The target is a type II toxin-antitoxin system PemK/MazF family toxin from Imperialibacter.

Target sequence: MISVRKGDIVRIDFPFSDGIGTKPRPALVISNEAIHKTGDVSVVQISSKEKSDSLSLPINDADLTKALPLKSYIRIHKIFVVESEMISDVLSSLNPEKYRVVADRITQLIR

Starting minibinder sequence: DYENESDEELDRRARRYLRRLLGLRGYEIAKKNPVVKKFRSAYAFFFATEPDNPDKERAKRDLREAIREFKEWLKKHQ

Here is the predicted structure of the unmutated complex.
């Protein structure tokens, strides 16, 4: 099991139904240890495609502990849950300043 | 039998089954069942895959299969 924290950018390996192979996807962890103890992780979708809908936050290299291979965007409305077992790697992390910006934007959508 | 189902209709159907899952007595045990795990995983993949992504058709097929298996599993646990 890989240990993860708020602000981590993780690799999620989605298994195919035939049991052969996975489809990897990046995502931003927004859950804390209380949630992780249940075996679940709450994440926000990361995409390499910019959408013109005001729901995409760009990730700049200065926001990251380690550069990502493609220019990436946080899709702040695409919040979902995966089992922690599906997380195969920690690719990078947002710095605290950027994480606060993202969390504030997500919070604005639900108030 | 769901050939004409839109993405939004499939999403609504999957969410109805998610609500049934969350309402189960013994949900924490049910989460560990392979049929339940497959359904949760397939929904996450479907949700996380954009409509214009080539993988969307695979994600939809996998979710339909997972729902069918979950529906049969629920019959045994009613």
């Amino acid at each position: 099991m890989i240990s993860v924290r708020k602000g981590d950018i993780v690799r999620i390996d989605f298994p195919f139904s035939d049991g052969i192979g996975t489809k990897p996807r990046p995502a931003l962890v927004i859950s804390n240890e209380a949630i992780h103890k249940t075996g679940d992780v709450s994440v926000v979708q990361i995409s390499s495609k910019e959408k013109s809908d005001s729901l995409s936050l760009p990730i700049n290299d200065a926001d990251l502990t380690k550069a990502l291979p493609l220019k990436s965007y946080i899709r702040i409305h695409k919040i979902f849950v995966v089992e922690s077992e599906m997380i195969s790697d920690v690719l990078s992390s947002l710095n605290p300043e950027k994480y606060r910006v993202v969390a504030d934007r997500i919070t604005q959508l639900i108030r | 039998d769901y050939e004409n189902e839109s993405d939004e209709e499939l999403d609504r159907r999957a969410r109805r089954y998610l609500r049934r899952l969350l309402g189960l007595r013994g949900y924490e045990i049910a989460k560990k069942n392979p049929v339940v795990k497959k359904f949760r995983s397939a929904y996450a993949f479907f949700f996380a895959t954009e409509p214009d992504n080539p993988d969307k058709e695979r994600a939809k097929r996998d979710l339909r299969e997972a729902i069918r298996e979950f529906k049969e599993w629920l019959k045994k646990h009613q």

All structures and binding outcomes here are computed predictions, and none comes from an assay.

Owing to D62->P, the first mutation tried on the starting design, the predicted complex weakens sharply. D62, in the binder's fourth helix, rests against target S17 and hydrogen-bonds to it, backbone included. Proline cannot offer these bonds and tends to break helices. Either could matter, but the variant has no reliable pose to inspect.

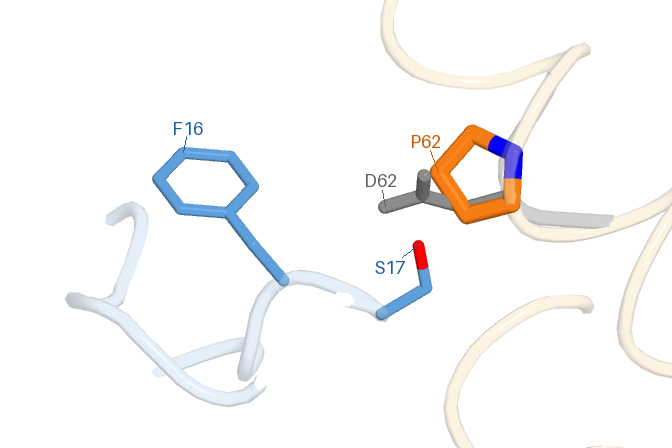
D62->P laid onto the parent's pose near target F16 and S17, with the old side chain gray, the new one orange and target residues blue. Each close-up shows one of several predicted models, with close polar atoms joined by dashes; the discussion ignores those that don't recur across predictions.

Put simply, D62->T/E65->Q is predicted to make the binder stick much less tightly. Both fourth-helix carboxylates hydrogen-bond to target S17 in the parent. Their replacements are polar but neutral, and may hold that loop less well. The variant cannot be placed on the target with confidence, and the two effects cannot be separated.

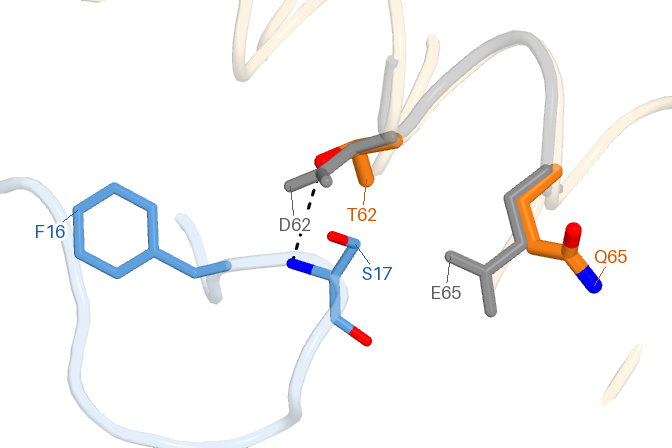
D62->T/E65->Q beside target F16 and S17.

When A44->N is introduced into the parent, predicted binding is greatly weakened. A44, in the binder's third helix, lies against target F14 and F80. No dependable pose emerges for the variant, but a larger, polar amide probably fits poorly where a methyl group meets aromatic rings.

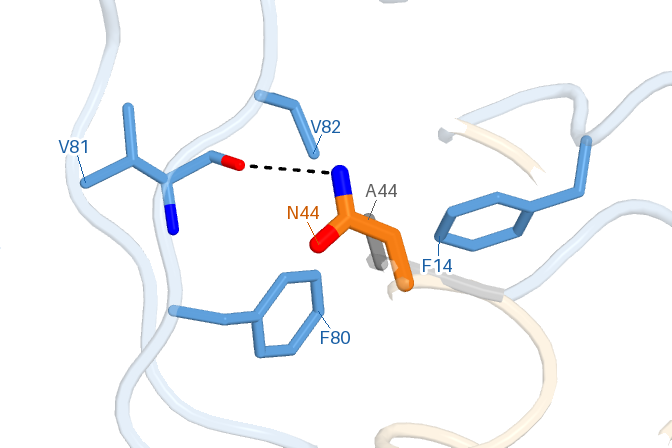
A44->N among target F14, F80, V81 and V82.

Computationally, the binder carrying N53->D binds favorably compared with the parent. N53, in the loop between the binder's third and fourth helices, only grazes target R25. Aspartate has nearly the same shape and adds a negative charge, forming a salt bridge with R25 that plausibly explains the gain. Binder E50 also comes to rest against target K51. This variant becomes the parent.

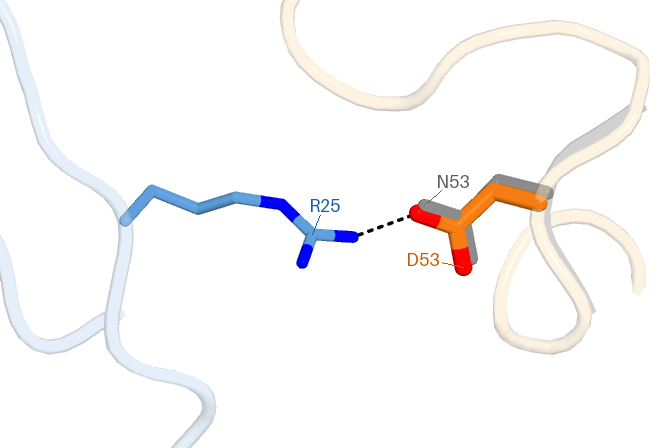
N53->D beside target R25.

Set against this parent, S41->R is predicted to bind better. In the parent, third-helix S41 touches target P15. Arginine keeps that contact, extends along target E83 and M86, and forms salt bridges with E83 and E85. A long cationic side chain seems well suited to this acidic patch, even though binder E50 no longer packs against target K51. S41->R is carried forward.

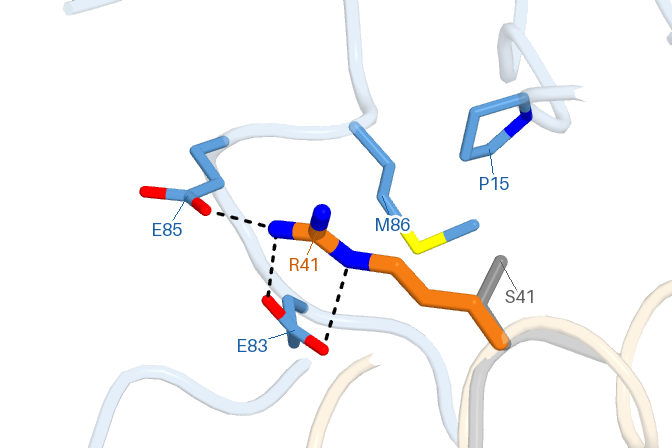
S41->R with target P15, E83, E85 and M86.

When L22->E/E50->D is introduced, predicted binding improves. Position 22, in the binder's first helix, makes no lasting contact with the target as either residue. In the binder's loop, the shorter D50 keeps the hydrogen bond to target Q45 but gives up the salt bridge E50 made with target K51. The contacts do not explain the gain, and neither mutation is tested alone. Both join the parent.

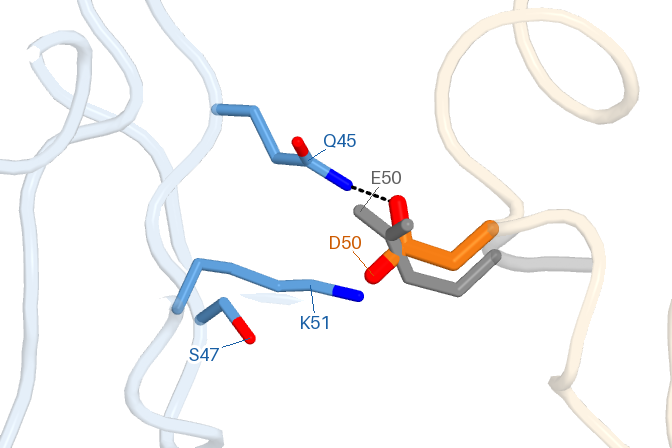
E50->D near target Q45, S47 and K51.

Owing to K37->R/A48->M, the modelled complex weakens greatly. At the binder's third-helix position 37, arginine preserves the lysine's salt bridges with target E83 and E85 and adds packing against E83. Further along the helix, A48 nestles against target F14 and F80, with its backbone hydrogen-bonded to target Q45. Methionine keeps that bond but packs against F14 and Q45, losing F80. Crowding at position 48 is the likelier cause, though the pair does not isolate it.

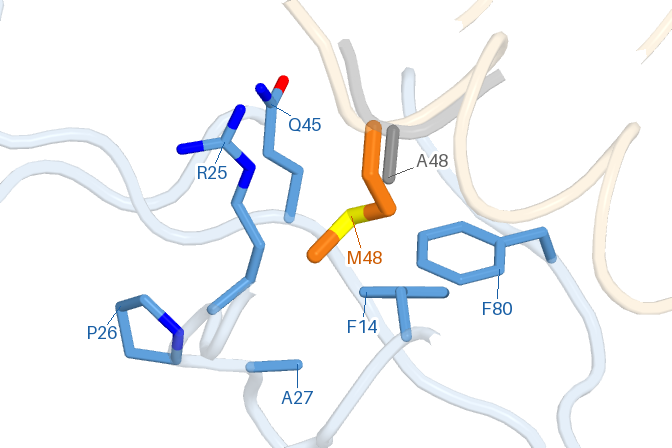
A48->M among target F14, R25, P26, A27, Q45 and F80.

Put simply, K37->M/D55->L is expected to make the binder stick less tightly. M37 hardly reaches target E83 and E85, which the lysine paired with. D55, in the binder's fourth helix, forms salt bridges with target K23 and R25, whereas leucine only leans on target F16 and K23. Binder K38 also leaves target S17. The new hydrophobic contact apparently fails to repay the lost charge pairs, though each mutation's share is unknown.

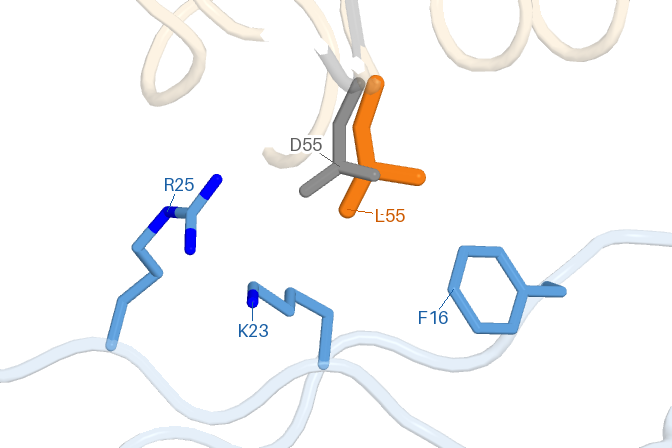
D55->L with target F16, K23 and R25.

When F45->E is introduced into the parent, predicted binding is weakened. From the binder's third helix, F45 packs against target F14, F16 and K23, while glutamate touches only F14. Binder K38, D55 and R58 also lose their respective links to target S17, R25 and D18. A carboxylate is probably a poor filler for this largely nonpolar site, even with a lysine nearby.

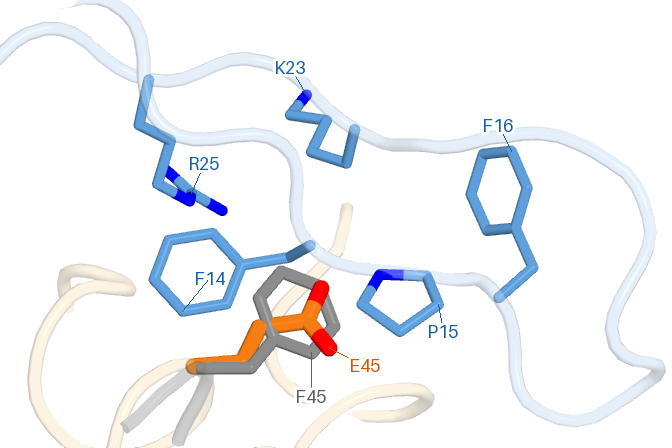
F45->E with target F14, P15, F16, K23 and R25.

Computationally, the binder carrying F45->L binds comparably to the parent. Leucine reaches the same target residues as phenylalanine, F14, F16 and K23, which suggests that hydrophobic bulk matters more than an aromatic ring. Nearby, binder D53 switches its salt bridge from target R25 to K23, and binder R58 gains a hydrogen bond to the backbone of target I20. Binder K38 and R41 slip off target S17 and P15, respectively. The parent keeps F45.

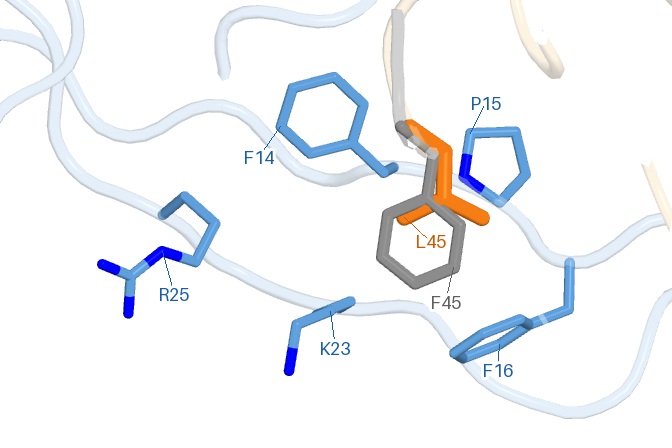
F45->L with target F14, P15, F16, K23 and R25.

Set against the parent, R58->L is predicted to be about equivalent. R58, in the binder's fourth helix, packs against target F16 and forms a salt bridge with target D18. Leucine touches both without the charge pair. Binder K38 and E65 lose target S17, and binder F45 loses F16. These contacts and the D18 salt bridge appear dispensable in this setting. The parent keeps R58.

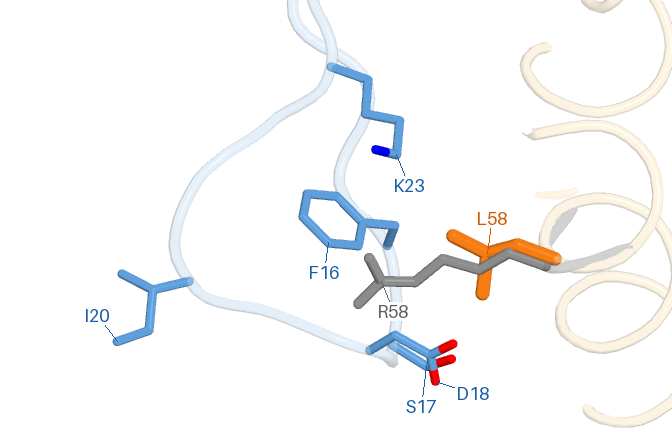
R58->L near target F16, S17, D18, I20 and K23.

When F45->V is introduced, predicted binding declines. Valine still touches target F14 and F16 but, like glutamate, misses K23. Binder K38, R41 and A44 lose their respective contacts with target S17, P15 and F14. New contacts do not compensate: the binder's A48 backbone bonds to target R25, D53 pairs with target K23, and D55 touches target F16. Valine is probably too short to span the site as phenylalanine and leucine do, and its branching is less favorable in a helix.

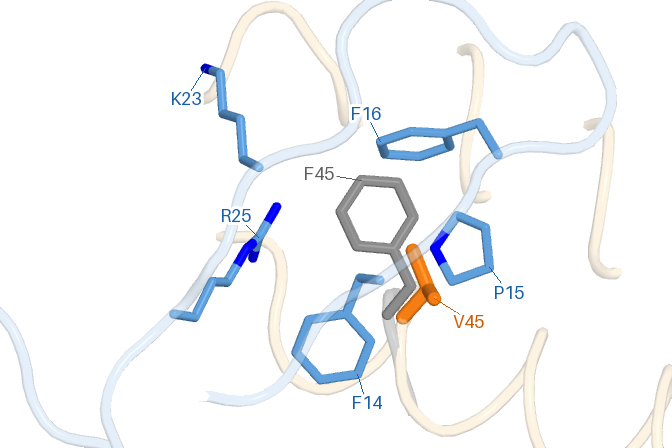
F45->V with target F14, P15, F16, K23 and R25.

With F45->L/D53->E, the modelled complex stays about as stable as before. L45 again covers target F14, F16 and K23. In the binder's loop, the longer E53 pairs with both target K23 and R25, but binder D55 loses its own bridge to R25, so the charge pairs seem mostly redistributed. Binder T49 gains contact with K23, and binder K38, R41 and R58 shift as they do with F45->L alone. Neither mutation is kept.

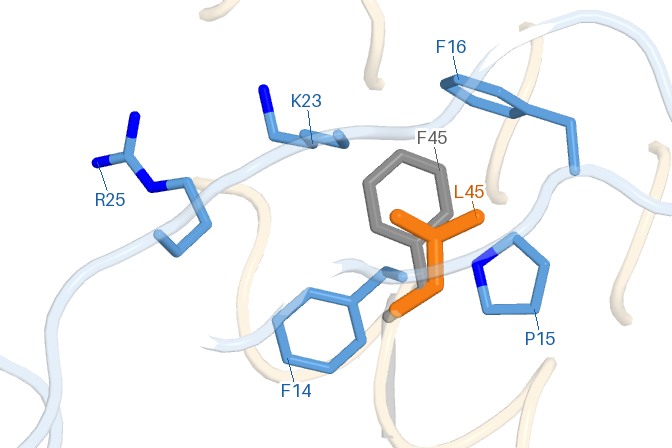
F45->L, from the double variant, with target F14, P15, F16, K23 and R25.

Put simply, I29->K is predicted to leave the binder sticking much as before. Position 29, in the binder's second helix, has no persistent contact with the target as isoleucine or lysine, which likely explains why such a different side chain is tolerated. The parent keeps I29.

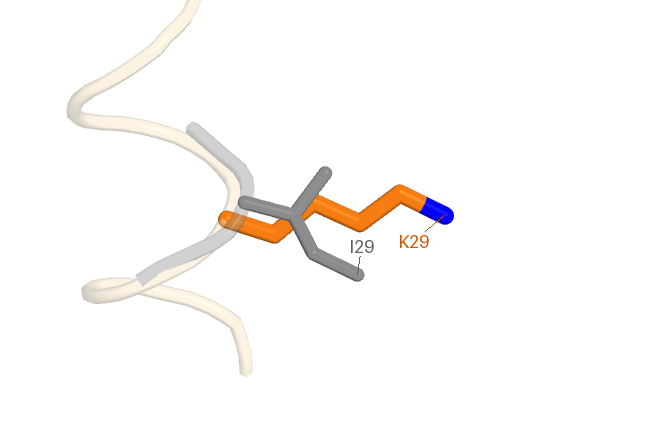
I29->K, with no target residue close enough to be drawn.

When K37->P is introduced into the parent, predicted binding is severely weakened. The salt bridges with target E83 and E85 disappear, and proline only brushes E83. Binder K31 also loses its hydrogen bond to the backbone of target T38 and its salt bridge with target D40. Beyond removing a charge, proline may distort the third helix and shift the neighboring second helix, which carries K31.

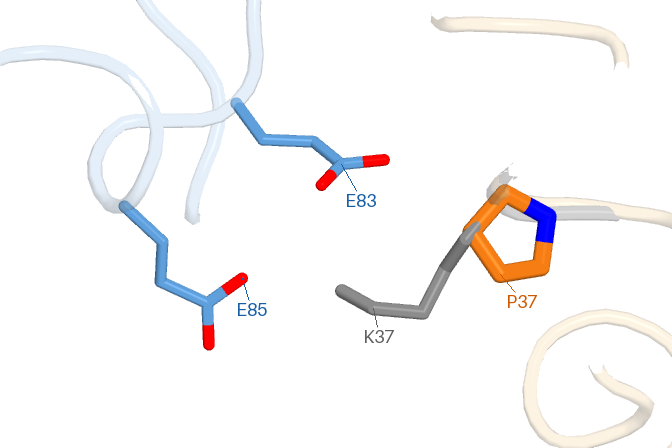
K37->P near target E83 and E85.

Computationally, the binder carrying A44->Y/F47->Q binds very unfavorably compared with the parent. Where A44 now touches only target F14, tyrosine also presses against target V81, V82, E83 and M86. F47, also in the third helix, packs against target K78, I79 and F80 and hydrogen-bonds to K78 through its backbone, while glutamine retains only the F80 contact. Binder R40 gains a salt bridge with target E83 as binder K37 loses its own. Crowding at position 44 would fit the A44->N result, but the loss of the F47 ring could matter as much.

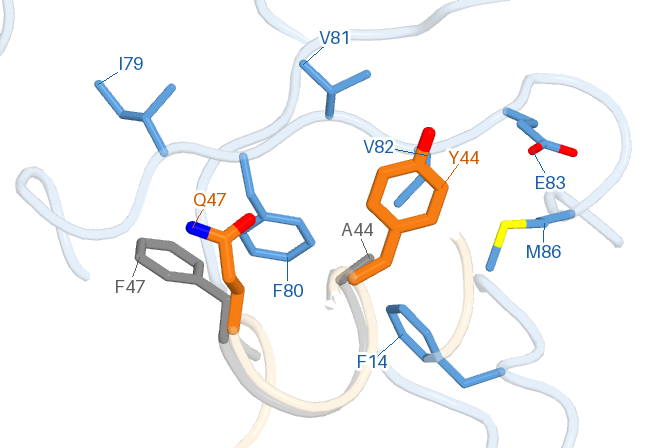
A44->Y/F47->Q with target F14, I79, F80, V81, V82, E83 and M86.

Set against the parent, K31->H/D55->Q is predicted to bind far worse. K31, in the binder's second helix, reaches the backbone of target T38 and the carboxylate of target D40. The shorter, mostly neutral histidine makes no stable contact. Q55 still lies against target K23 but forms no salt bridge with K23 or R25, and binder R41 loses target P15. Removing charge pairs at two separate sites is the likely cause, although their shares cannot be told apart.

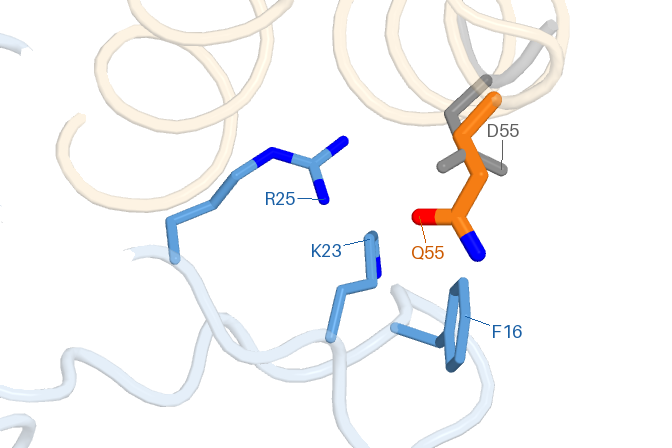
D55->Q with target F16, K23 and R25.

When D52->E is introduced, predicted binding holds steady. D52, in the binder's loop, forms a salt bridge with target K49, and the longer glutamate pairs with target K51 instead. One lysine partner seems to serve as well as the other. The parent keeps D52.

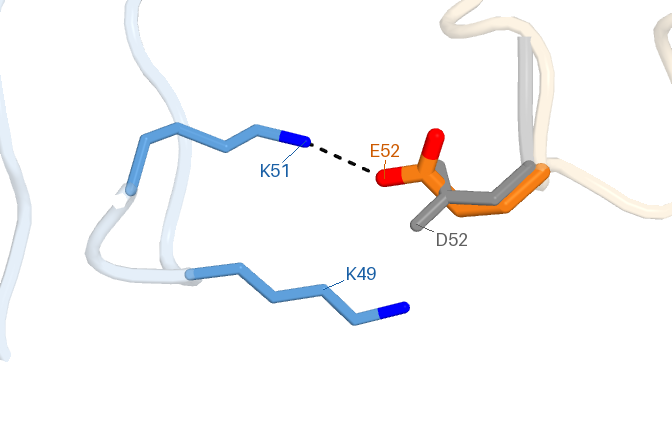
D52->E near target K49 and K51.

The best design overall carries L22->E/S41->R/E50->D/N53->D. It is predicted to bind far better than the starting design, and its interface is modelled with confidence.

Final sequence: DYENESDEELDRRARRYLRRLEGLRGYEIAKKNPVVKKFRRAYAFFFATDPDDPDKERAKRDLREAIREFKEWLKKHQ

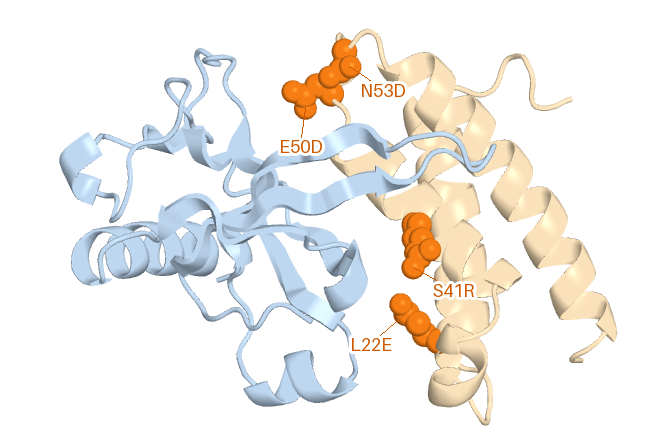
The whole final complex, with the target pale blue, the binder pale orange and the side chains that differ from the start as orange spheres.

Against this target, the predictions favor a snug hydrophobic center, supplied by the binder's third helix and flanked by matching charges. Binder position 45 needs a hydrophobe large enough to span target F14, F16 and K23: phenylalanine or leucine serves, while valine and glutamate fall short. Alanine is the safest choice at binder positions 44 and 48, near target F14 and F80, as is phenylalanine at 47, against target K78, I79 and F80. The evidence for 47 and 48 comes only from paired mutations.

On the target's acidic side, the predictions favor long basic side chains: binder R41 and K37 facing target E83 and E85, and binder K31 facing target D40. On its basic side they favor carboxylates at binder positions 53 and 55, facing target K23 and R25. Support for K31 and D55 also rests on paired mutations. Binder D62 and E65 are best kept as partners for target S17, whereas binder positions 29, 52 and 58 tolerate the substitutions tried. The changes to avoid are proline in the contacting helices, larger side chains at the small central positions, and neutral replacements for the charges that meet the target's D40, E83, E85, K23 and R25.